# Nanobody edits against a bacterial VOC domain-containing protein

Target sequence: MPHPFHFAFHVLDLDESREFYSGALGATEGRSTETWVDFDFFGHQLSLHLGTPFTNEPTGKVGDHMVPMPHFGIVLPLEDWTALAGRLEERQTDFIIAPSVRFKGEPGEQWTMFFRDPSGNPIEVKGYADMDGVFAT

Starting nanobody, numbered sequentially along the chain: EVQLVESGGGVVQPGGSLRLSCAASGFTISDYAMSWVRQAPGKGPEWVSSILMLLDAGLYADSVKGRFTISRDNSKNTLYLQMNSLRPEDTALYYCAKEFGHNRPFDYSSQGTLVTVSS

Predicted complex (target, then binder):
């Protein structure tokens, strides 16, 4: 059983972020105060604090796209990725990279989508049909 | 209001093929992610395949990849599942669904269509 990953970052508004992380991303709210809130994000801990979000620049090359660096996210089983993608499409999310497939037909075949939270924090969510492929060479 | 009607199931020998249809009414199928889910006797629901709004490729569970093809015809507001190289373990009641996932309730509002694969 892997140890939960922990990541803390700033957001501009806690209630707006709750609606996004719980409502859109499906995270489960944990403890909170007036200035921060924790989420169970697919078994990992995200800790959202009021403040100025970290700086990011479109300097990462992913295929033909330049994506924000740094960014964070999660790798999901394809079923979970697909359900999340459907929710985000339905919300008319302004994707940096719309739901798409990379390395189709190859051992490293992966699905991806890239978007921002309401505070501009960049998020990438990947999907694999076979999770053993996450670390395939 | 929203209705999904599955058809095209039947009895088929192993190695055979079937094409399932899901006629949708009360909403426009191209505005949503659409899925096929199946339930074998005595088992819980199993995700089979999905098609997204923005991605022009089907997504598949490992157990059916390479054998099944999801598609839709927006002019008929109908979702399809082409099932080839059928195996006894594909025997199940097949449902289509508007959105399927861990964070959403599974909706059994349709009757489904039965596929039986046996010699």
């Amino acid at each position: 059983m892997p140890h939960p990953f922990h990541f803390a970052f700033h957001v501009l508004d806690l209630d707006e972020s709750r609606e996004f992380y719980s409502g859109a991303l499906g995270a489960t709210e944990g403890r909170s105060t007036e200035t921060w809130v924790d989420f169970d994000f697919f078994g990992h801990q995200l800790s959202l604090h009021l403040g100025t979000p970290f700086t990011n620049e479109p300097t990462g090359k992913v295929g033909d796209h330049m994506v924000p660096m740094p960014h964070f996210g999660i790798v999901l089983p394809l079923e979970d990725w697909t359900a999340l993608a459907g929710r985000l499409e339905e919300r008319q999310t302004d994707f940096i990279i719309a739901p798409s497939v990379r390395f189709k037909g190859e051992p490293g075949e992966q699905w991806t989508m890239f978007f921002r939270d309401p505070s501009g924090n960049p998020i990438e969510v990947k999907g694999y049909a076979d999770m053993d492929g996450v670390f395939a060479t | 209001e929203v209705q999904l009607v599955e058809s095209g199931g039947g009895v088929v020998q192993p190695g055979g093929s079937l094409r399932l249809s899901c006629a949708a009414s009360g909403f426009t199928i191209s505005d949503y992610a659409m899925s096929w889910v199946r339930q074998a006797p005595g088992k819980g629901p199993e995700w089979v395949s999905s098609i997204l709004m923005l991605l022009d490729a089907g997504l598949y569970a490992d157990s059916v990849k390479g054998r099944f093809t999801i598609s839709r015809d927006n002019s008929k507001n109908t979702l399809y599942l082409q099932m080839n190289s059928l195996r006894p373990e594909d025997t199940a009641l097949y449902y289509c669904a508007k959105e399927f996932g861990h964070n959403r309730p599974f909706d059994y509002s349709s009757q489904g269509t039965l596929v039986t694969v046996s010699s």

All structures and effects on binding described here were computed, not measured.

## 1. Leu54 to Tyr

Binder Leu54, in the CDR2 loop, was changed to Tyr. It had rested against target Glu89, Phe95, Ala98 and Pro99, with a backbone hydrogen bond to Glu89.

The variant scored below the starting design, which remained the reference. It could not be placed reliably on the target; perhaps the ring was too bulky for this niche.

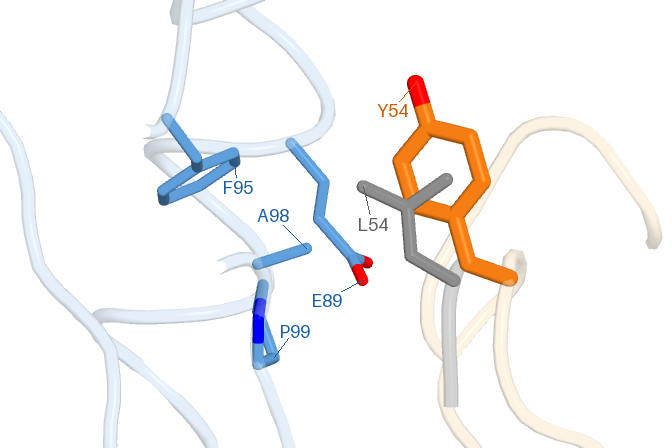
Leu54 (gray) to Tyr (orange), overlaid on the reference pose, with target Glu89, Phe95, Ala98 and Pro99 in blue. In every panel, a dashed line is a polar contact in that particular model; the text counts only contacts that most of the models share.

## 2. Leu52 to Ser

Binder Leu52, also in CDR2, became Ser. The leucine had touched Trp81 and Ala85 on a target helix and Pro99 on a target loop.

The edit was predicted to impair binding and was dropped. No dependable pose emerged. A small polar residue probably left this hydrophobic patch uncovered.

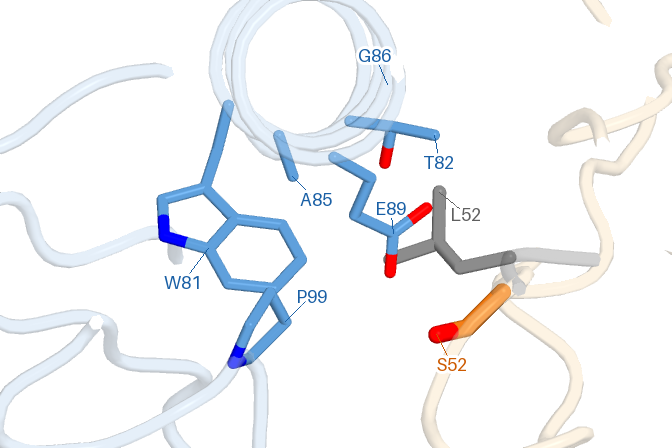
Leu52 to Ser, overlaid on the reference pose near target Trp81, Ala85 and Pro99.

## 3. Leu52 to His

The same leucine, lying against target Trp81, Ala85 and Pro99, was replaced by His.

This was computed to be unfavorable, so Leu stayed. The binding geometry was uncertain, but bulk alone seemed insufficient: a flat, polar ring is a poor mimic of a branched hydrocarbon.

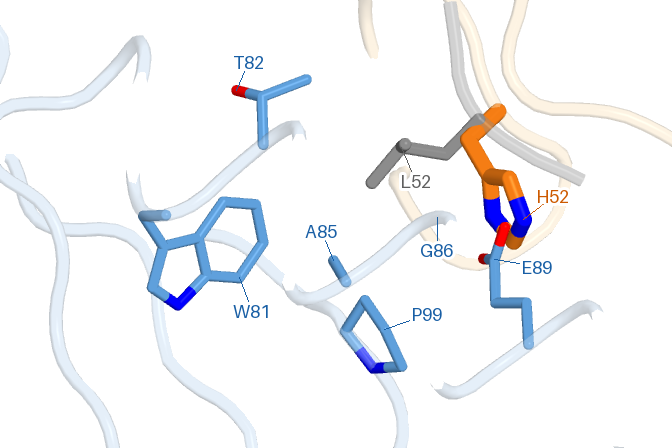
Leu52 to His, overlaid on the reference pose near target Trp81, Ala85 and Pro99.

## 4. Asn103 to Arg

In CDR3, binder Asn103, which only grazed target Gly26 and Arg87, became Arg.

The variant scored above the reference and replaced it. Arg103 found no lasting partner, and binder His102 lost its hydrogen bond and packing with target Asp80. The contacts did not explain the predicted gain.

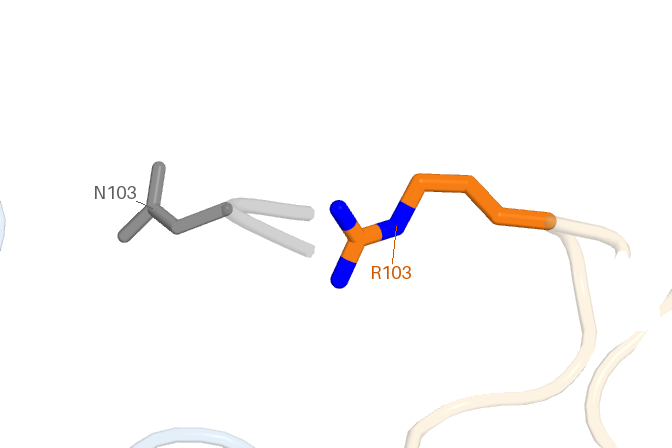
Asn103 to Arg, with the earlier binder overlaid on the new pose.

## 5. Leu55 to Tyr

Binder Leu55 in CDR2 was changed to Tyr. It had covered target Pro99 and Ser100, where a loop meets a strand.

The result was a large predicted loss, and the edit was discarded. The complex could not be modelled convincingly. The longer, more rigid side chain may have crowded the target backbone.

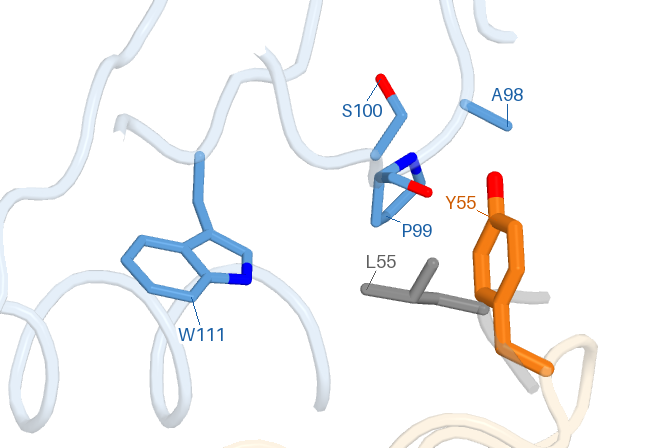
Leu55 to Tyr, overlaid on the reference pose near target Ala98, Pro99, Ser100 and Trp111.

## 6. Leu52 to Asn

Binder Leu52, which in this reference contacted target Trp81, Ala85 and Glu89, became Asn.

The modelled interaction got much weaker, and Leu was retained. No reliable pose was found. Since Asn roughly resembles Leu in shape, the cost of burying a polar amide was a likely cause.

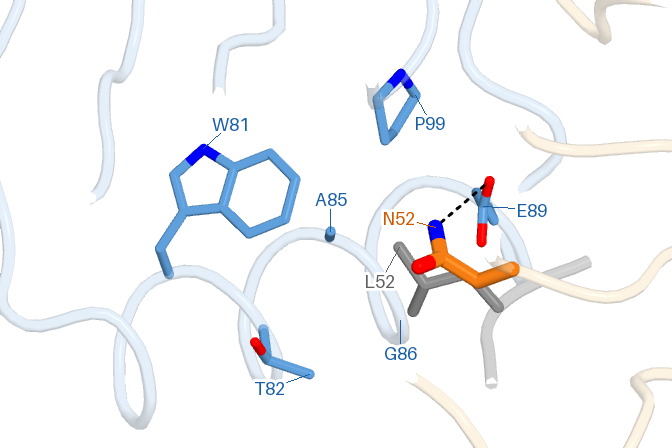
Leu52 to Asn near target Trp81, Ala85, Glu89 and Pro99.

## 7. Tyr32 to Arg and Phe100 to Gln

This trial combined binder Tyr32 to Arg in CDR1 with Phe100 to Gln in CDR3. Along the target helix, Tyr32 had touched Glu90, while Phe100 had touched Glu79 and Ala83.

The pair scored about level with the reference and was not kept. Arg32 formed a salt bridge with target Glu90, which Gln100 only brushed. The bridge may have offset the lost packing, or neither edit mattered much.

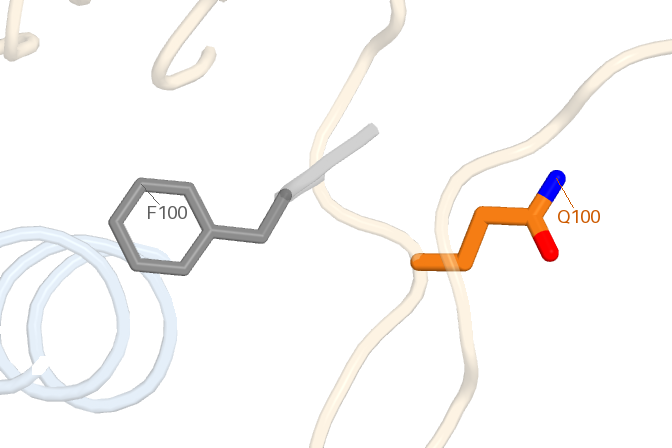
Phe100 to Gln, with the earlier binder overlaid on the new pose.

## 8. Ala57 to Glu

Binder Ala57, a CDR2 residue without a consistent target contact, became Glu.

The edit was predicted to improve binding and joined Arg103 in the reference. Glu57 lay against Lys104 in a target loop and formed a salt bridge with it. The longer, acidic side chain apparently reached a positive charge that alanine could not use.

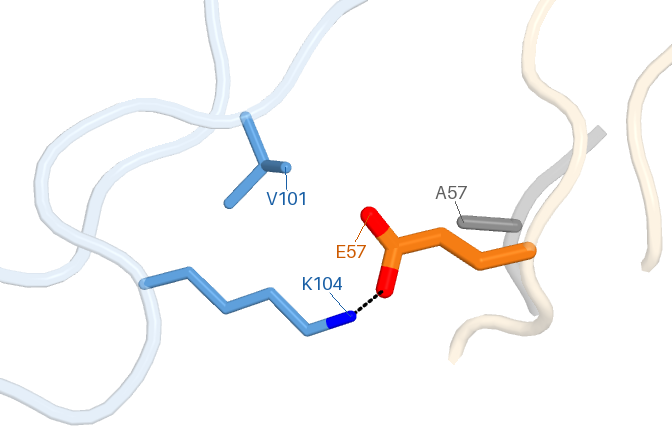
Ala57 to Glu near target Val101 and Lys104.

## 9. Tyr32 to His and Glu99 to Asp

Binder Tyr32 became His, and Glu99 in CDR3 became Asp. The tyrosine had leaned on target Glu90, which Glu99 scarcely reached.

Together, the edits were computed to be favorable, and both entered the reference. His32 held no stable contact, while Asp99 sat near the like-charged Glu90. The contacts offered no clear explanation, and neither edit could be credited alone.

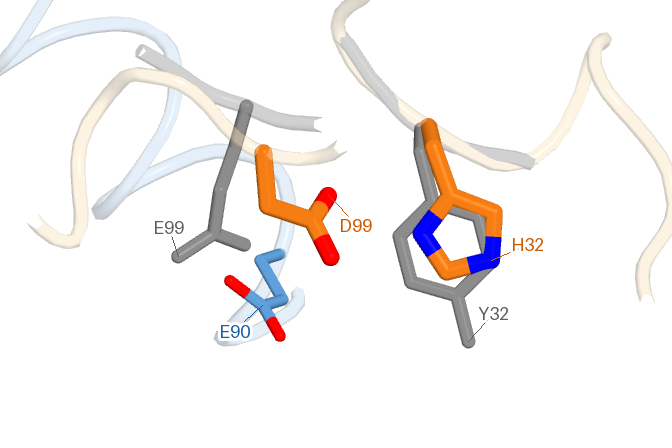
Tyr32 to His and Glu99 to Asp, shown with target Glu90.

## 10. Leu52 to Ala

Binder Leu52, now nestled among target Trp81, Ala85, Glu89 and Pro99, was changed to Ala.

The variant scored far below the reference and was set aside, with no trustworthy pose. Alanine is nonpolar but short. Together with Ser, His and Asn, it suggested that this site needed both size and hydrophobicity.

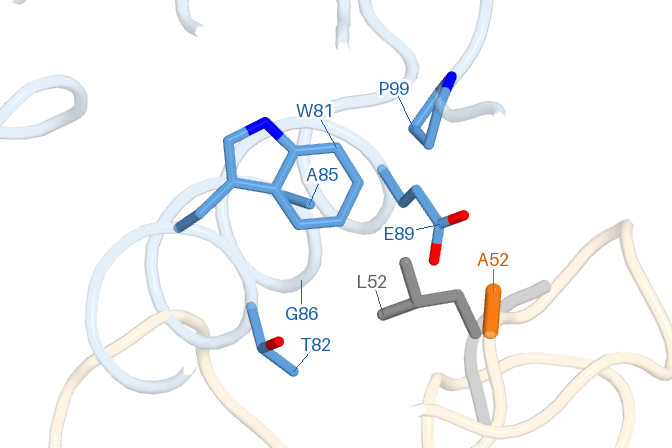
Leu52 to Ala, overlaid on the reference pose near target Trp81, Ala85, Glu89 and Pro99.

## 11. Met53 to Arg and Phe100 to Pro

Binder Met53 in CDR2 became Arg, and Phe100 became Pro. Met53 had contacted target Glu89 through packing and a backbone hydrogen bond; Phe100 had rested on target Glu79 and Ala83.

Predicted binding was essentially unchanged, so the reference stood. Arg53 kept the backbone bond and exchanged the packing for a hydrogen bond to the backbone of Glu89. Pro100 merely skimmed Ala83, hinting that the aromatic ring was dispensable.

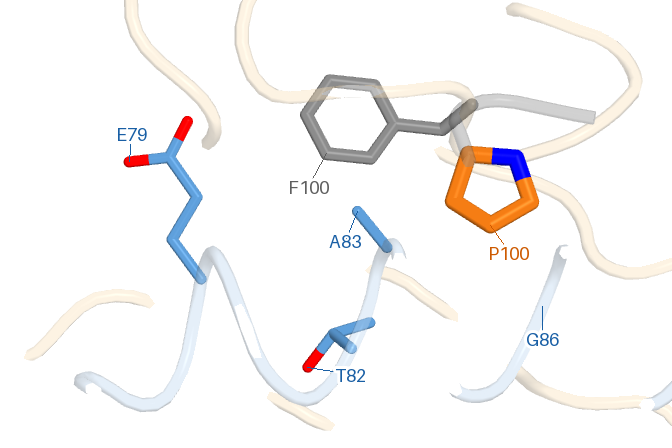
Phe100 to Pro near target Glu79, Thr82, Ala83 and Gly86.

## 12. Ser50 to Asn

Binder Ser50, at the edge of CDR2 and in marginal contact with target Thr82, became Asn.

The modelled interaction got weaker, and Ser stayed. Asn50 nevertheless pressed against Thr82 and hydrogen-bonded to it, so the contacts alone did not account for the loss. Fitting and desolvating the larger amide may have cost more than the bond returned.

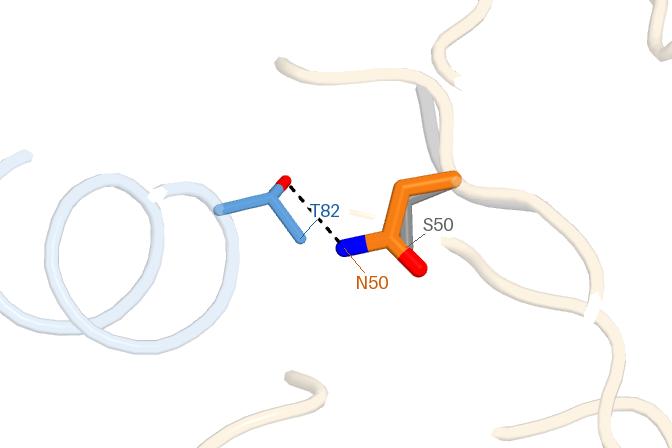
Ser50 to Asn beside target Thr82.

## 13. Met53 to Arg

Binder Met53, with its packing and backbone hydrogen bond to target Glu89, was changed to Arg alone.

The edit was computed to be neutral and was not adopted. Arg53 made the same bonds as in trial 11, apparently an even trade for the packing. This implied that Phe100 to Pro had also had little effect.

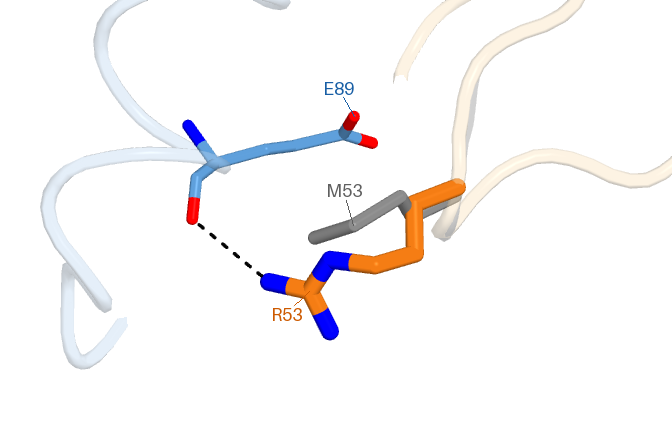
Met53 to Arg beside target Glu89.

## 14. Met53 to Phe and Glu57 to Val

Binder Met53 became Phe, and Glu57 became Val. Met53 had engaged target Glu89, while Glu57 had held the salt bridge to target Lys104.

The pair was predicted to impair binding severely and was rejected. Its placement on the target was unresolved. Valine cannot form the bridge, and Phe may have crowded the helix, but their effects could not be separated.

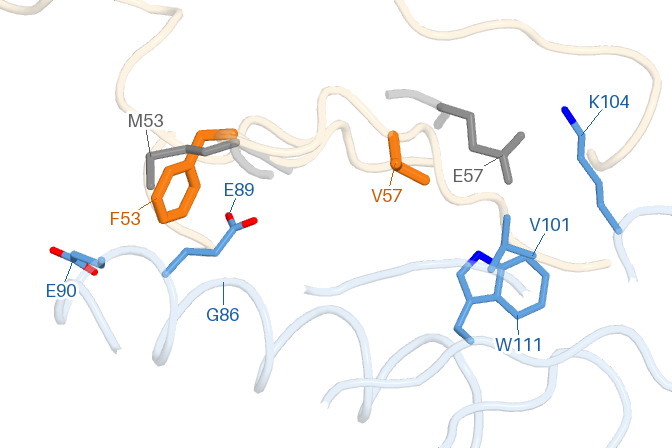
Met53 to Phe and Glu57 to Val, overlaid on the reference pose near target Glu89, Glu90, Val101 and Lys104.

## 15. Asp31 to Lys

Binder Asp31 in CDR1, which had no regular target partner, became Lys.

The variant scored about the same as the reference and was not carried forward. Lys31 also made no persistent contact, so the charge reversal probably lay too far from the target to matter.

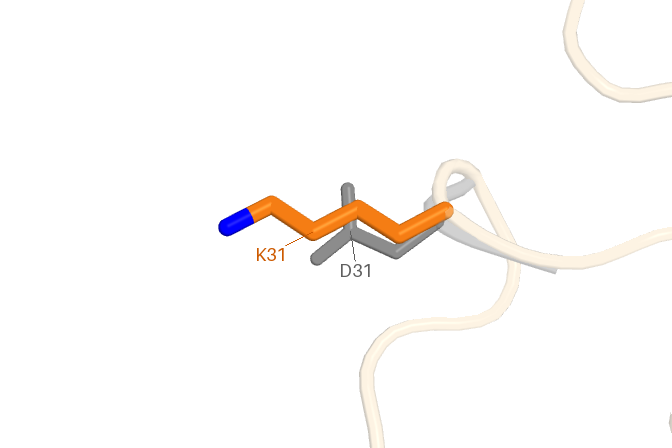
Asp31 to Lys on the binder.

## What the predictions favor

The best design came from trial 9 and scored far above the start. It carried Tyr32 to His, Ala57 to Glu, Glu99 to Asp and Asn103 to Arg, and its interface was predicted with confidence.

Final sequence: EVQLVESGGGVVQPGGSLRLSCAASGFTISDHAMSWVRQAPGKGPEWVSSILMLLDEGLYADSVKGRFTISRDNSKNTLYLQMNSLRPEDTALYYCAKDFGHRRPFDYSSQGTLVTVSS

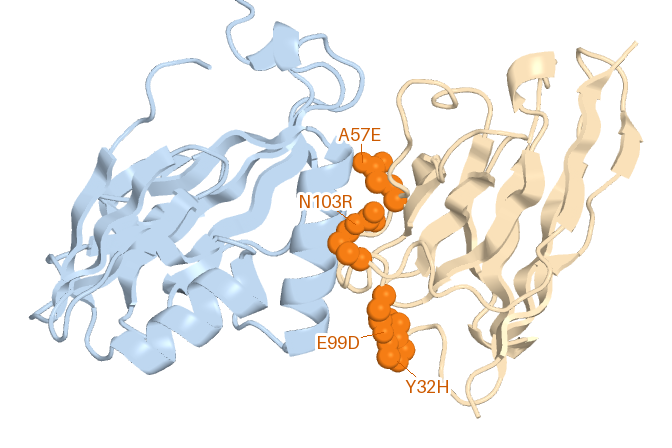
The final complex, with the target pale blue, the binder pale orange and the side chains that differ from the start as orange spheres.

The predictions favored a hydrophobic core of binder Leu52, Leu54 and Leu55, spanning the target helix from Trp81 to Glu89 and the loop around Pro99. Binder Trp47 and Leu59, neither of them varied, extended this surface around target Leu78, and the backbones of Met53 and Leu54 hydrogen-bonded to target Glu89.

Beside that core, the models favored an acid at binder position 57, facing target Lys104. Binder Lys65 paired with target Glu109, while binder Gly101 and His102 hydrogen-bonded to target Arg87 and Glu90, respectively. Arg103 and the His32 and Asp99 pair were favored without an evident structural reason. Binder positions 31 and 100 tolerated the edits tried, and 53 accepted Arg.

The predictions argued against small or polar residues at 52, Tyr at 54 or 55, Asn at 50, and Phe53 combined with Val57. Above all, they favored keeping the three leucines and matching the charge of target Lys104.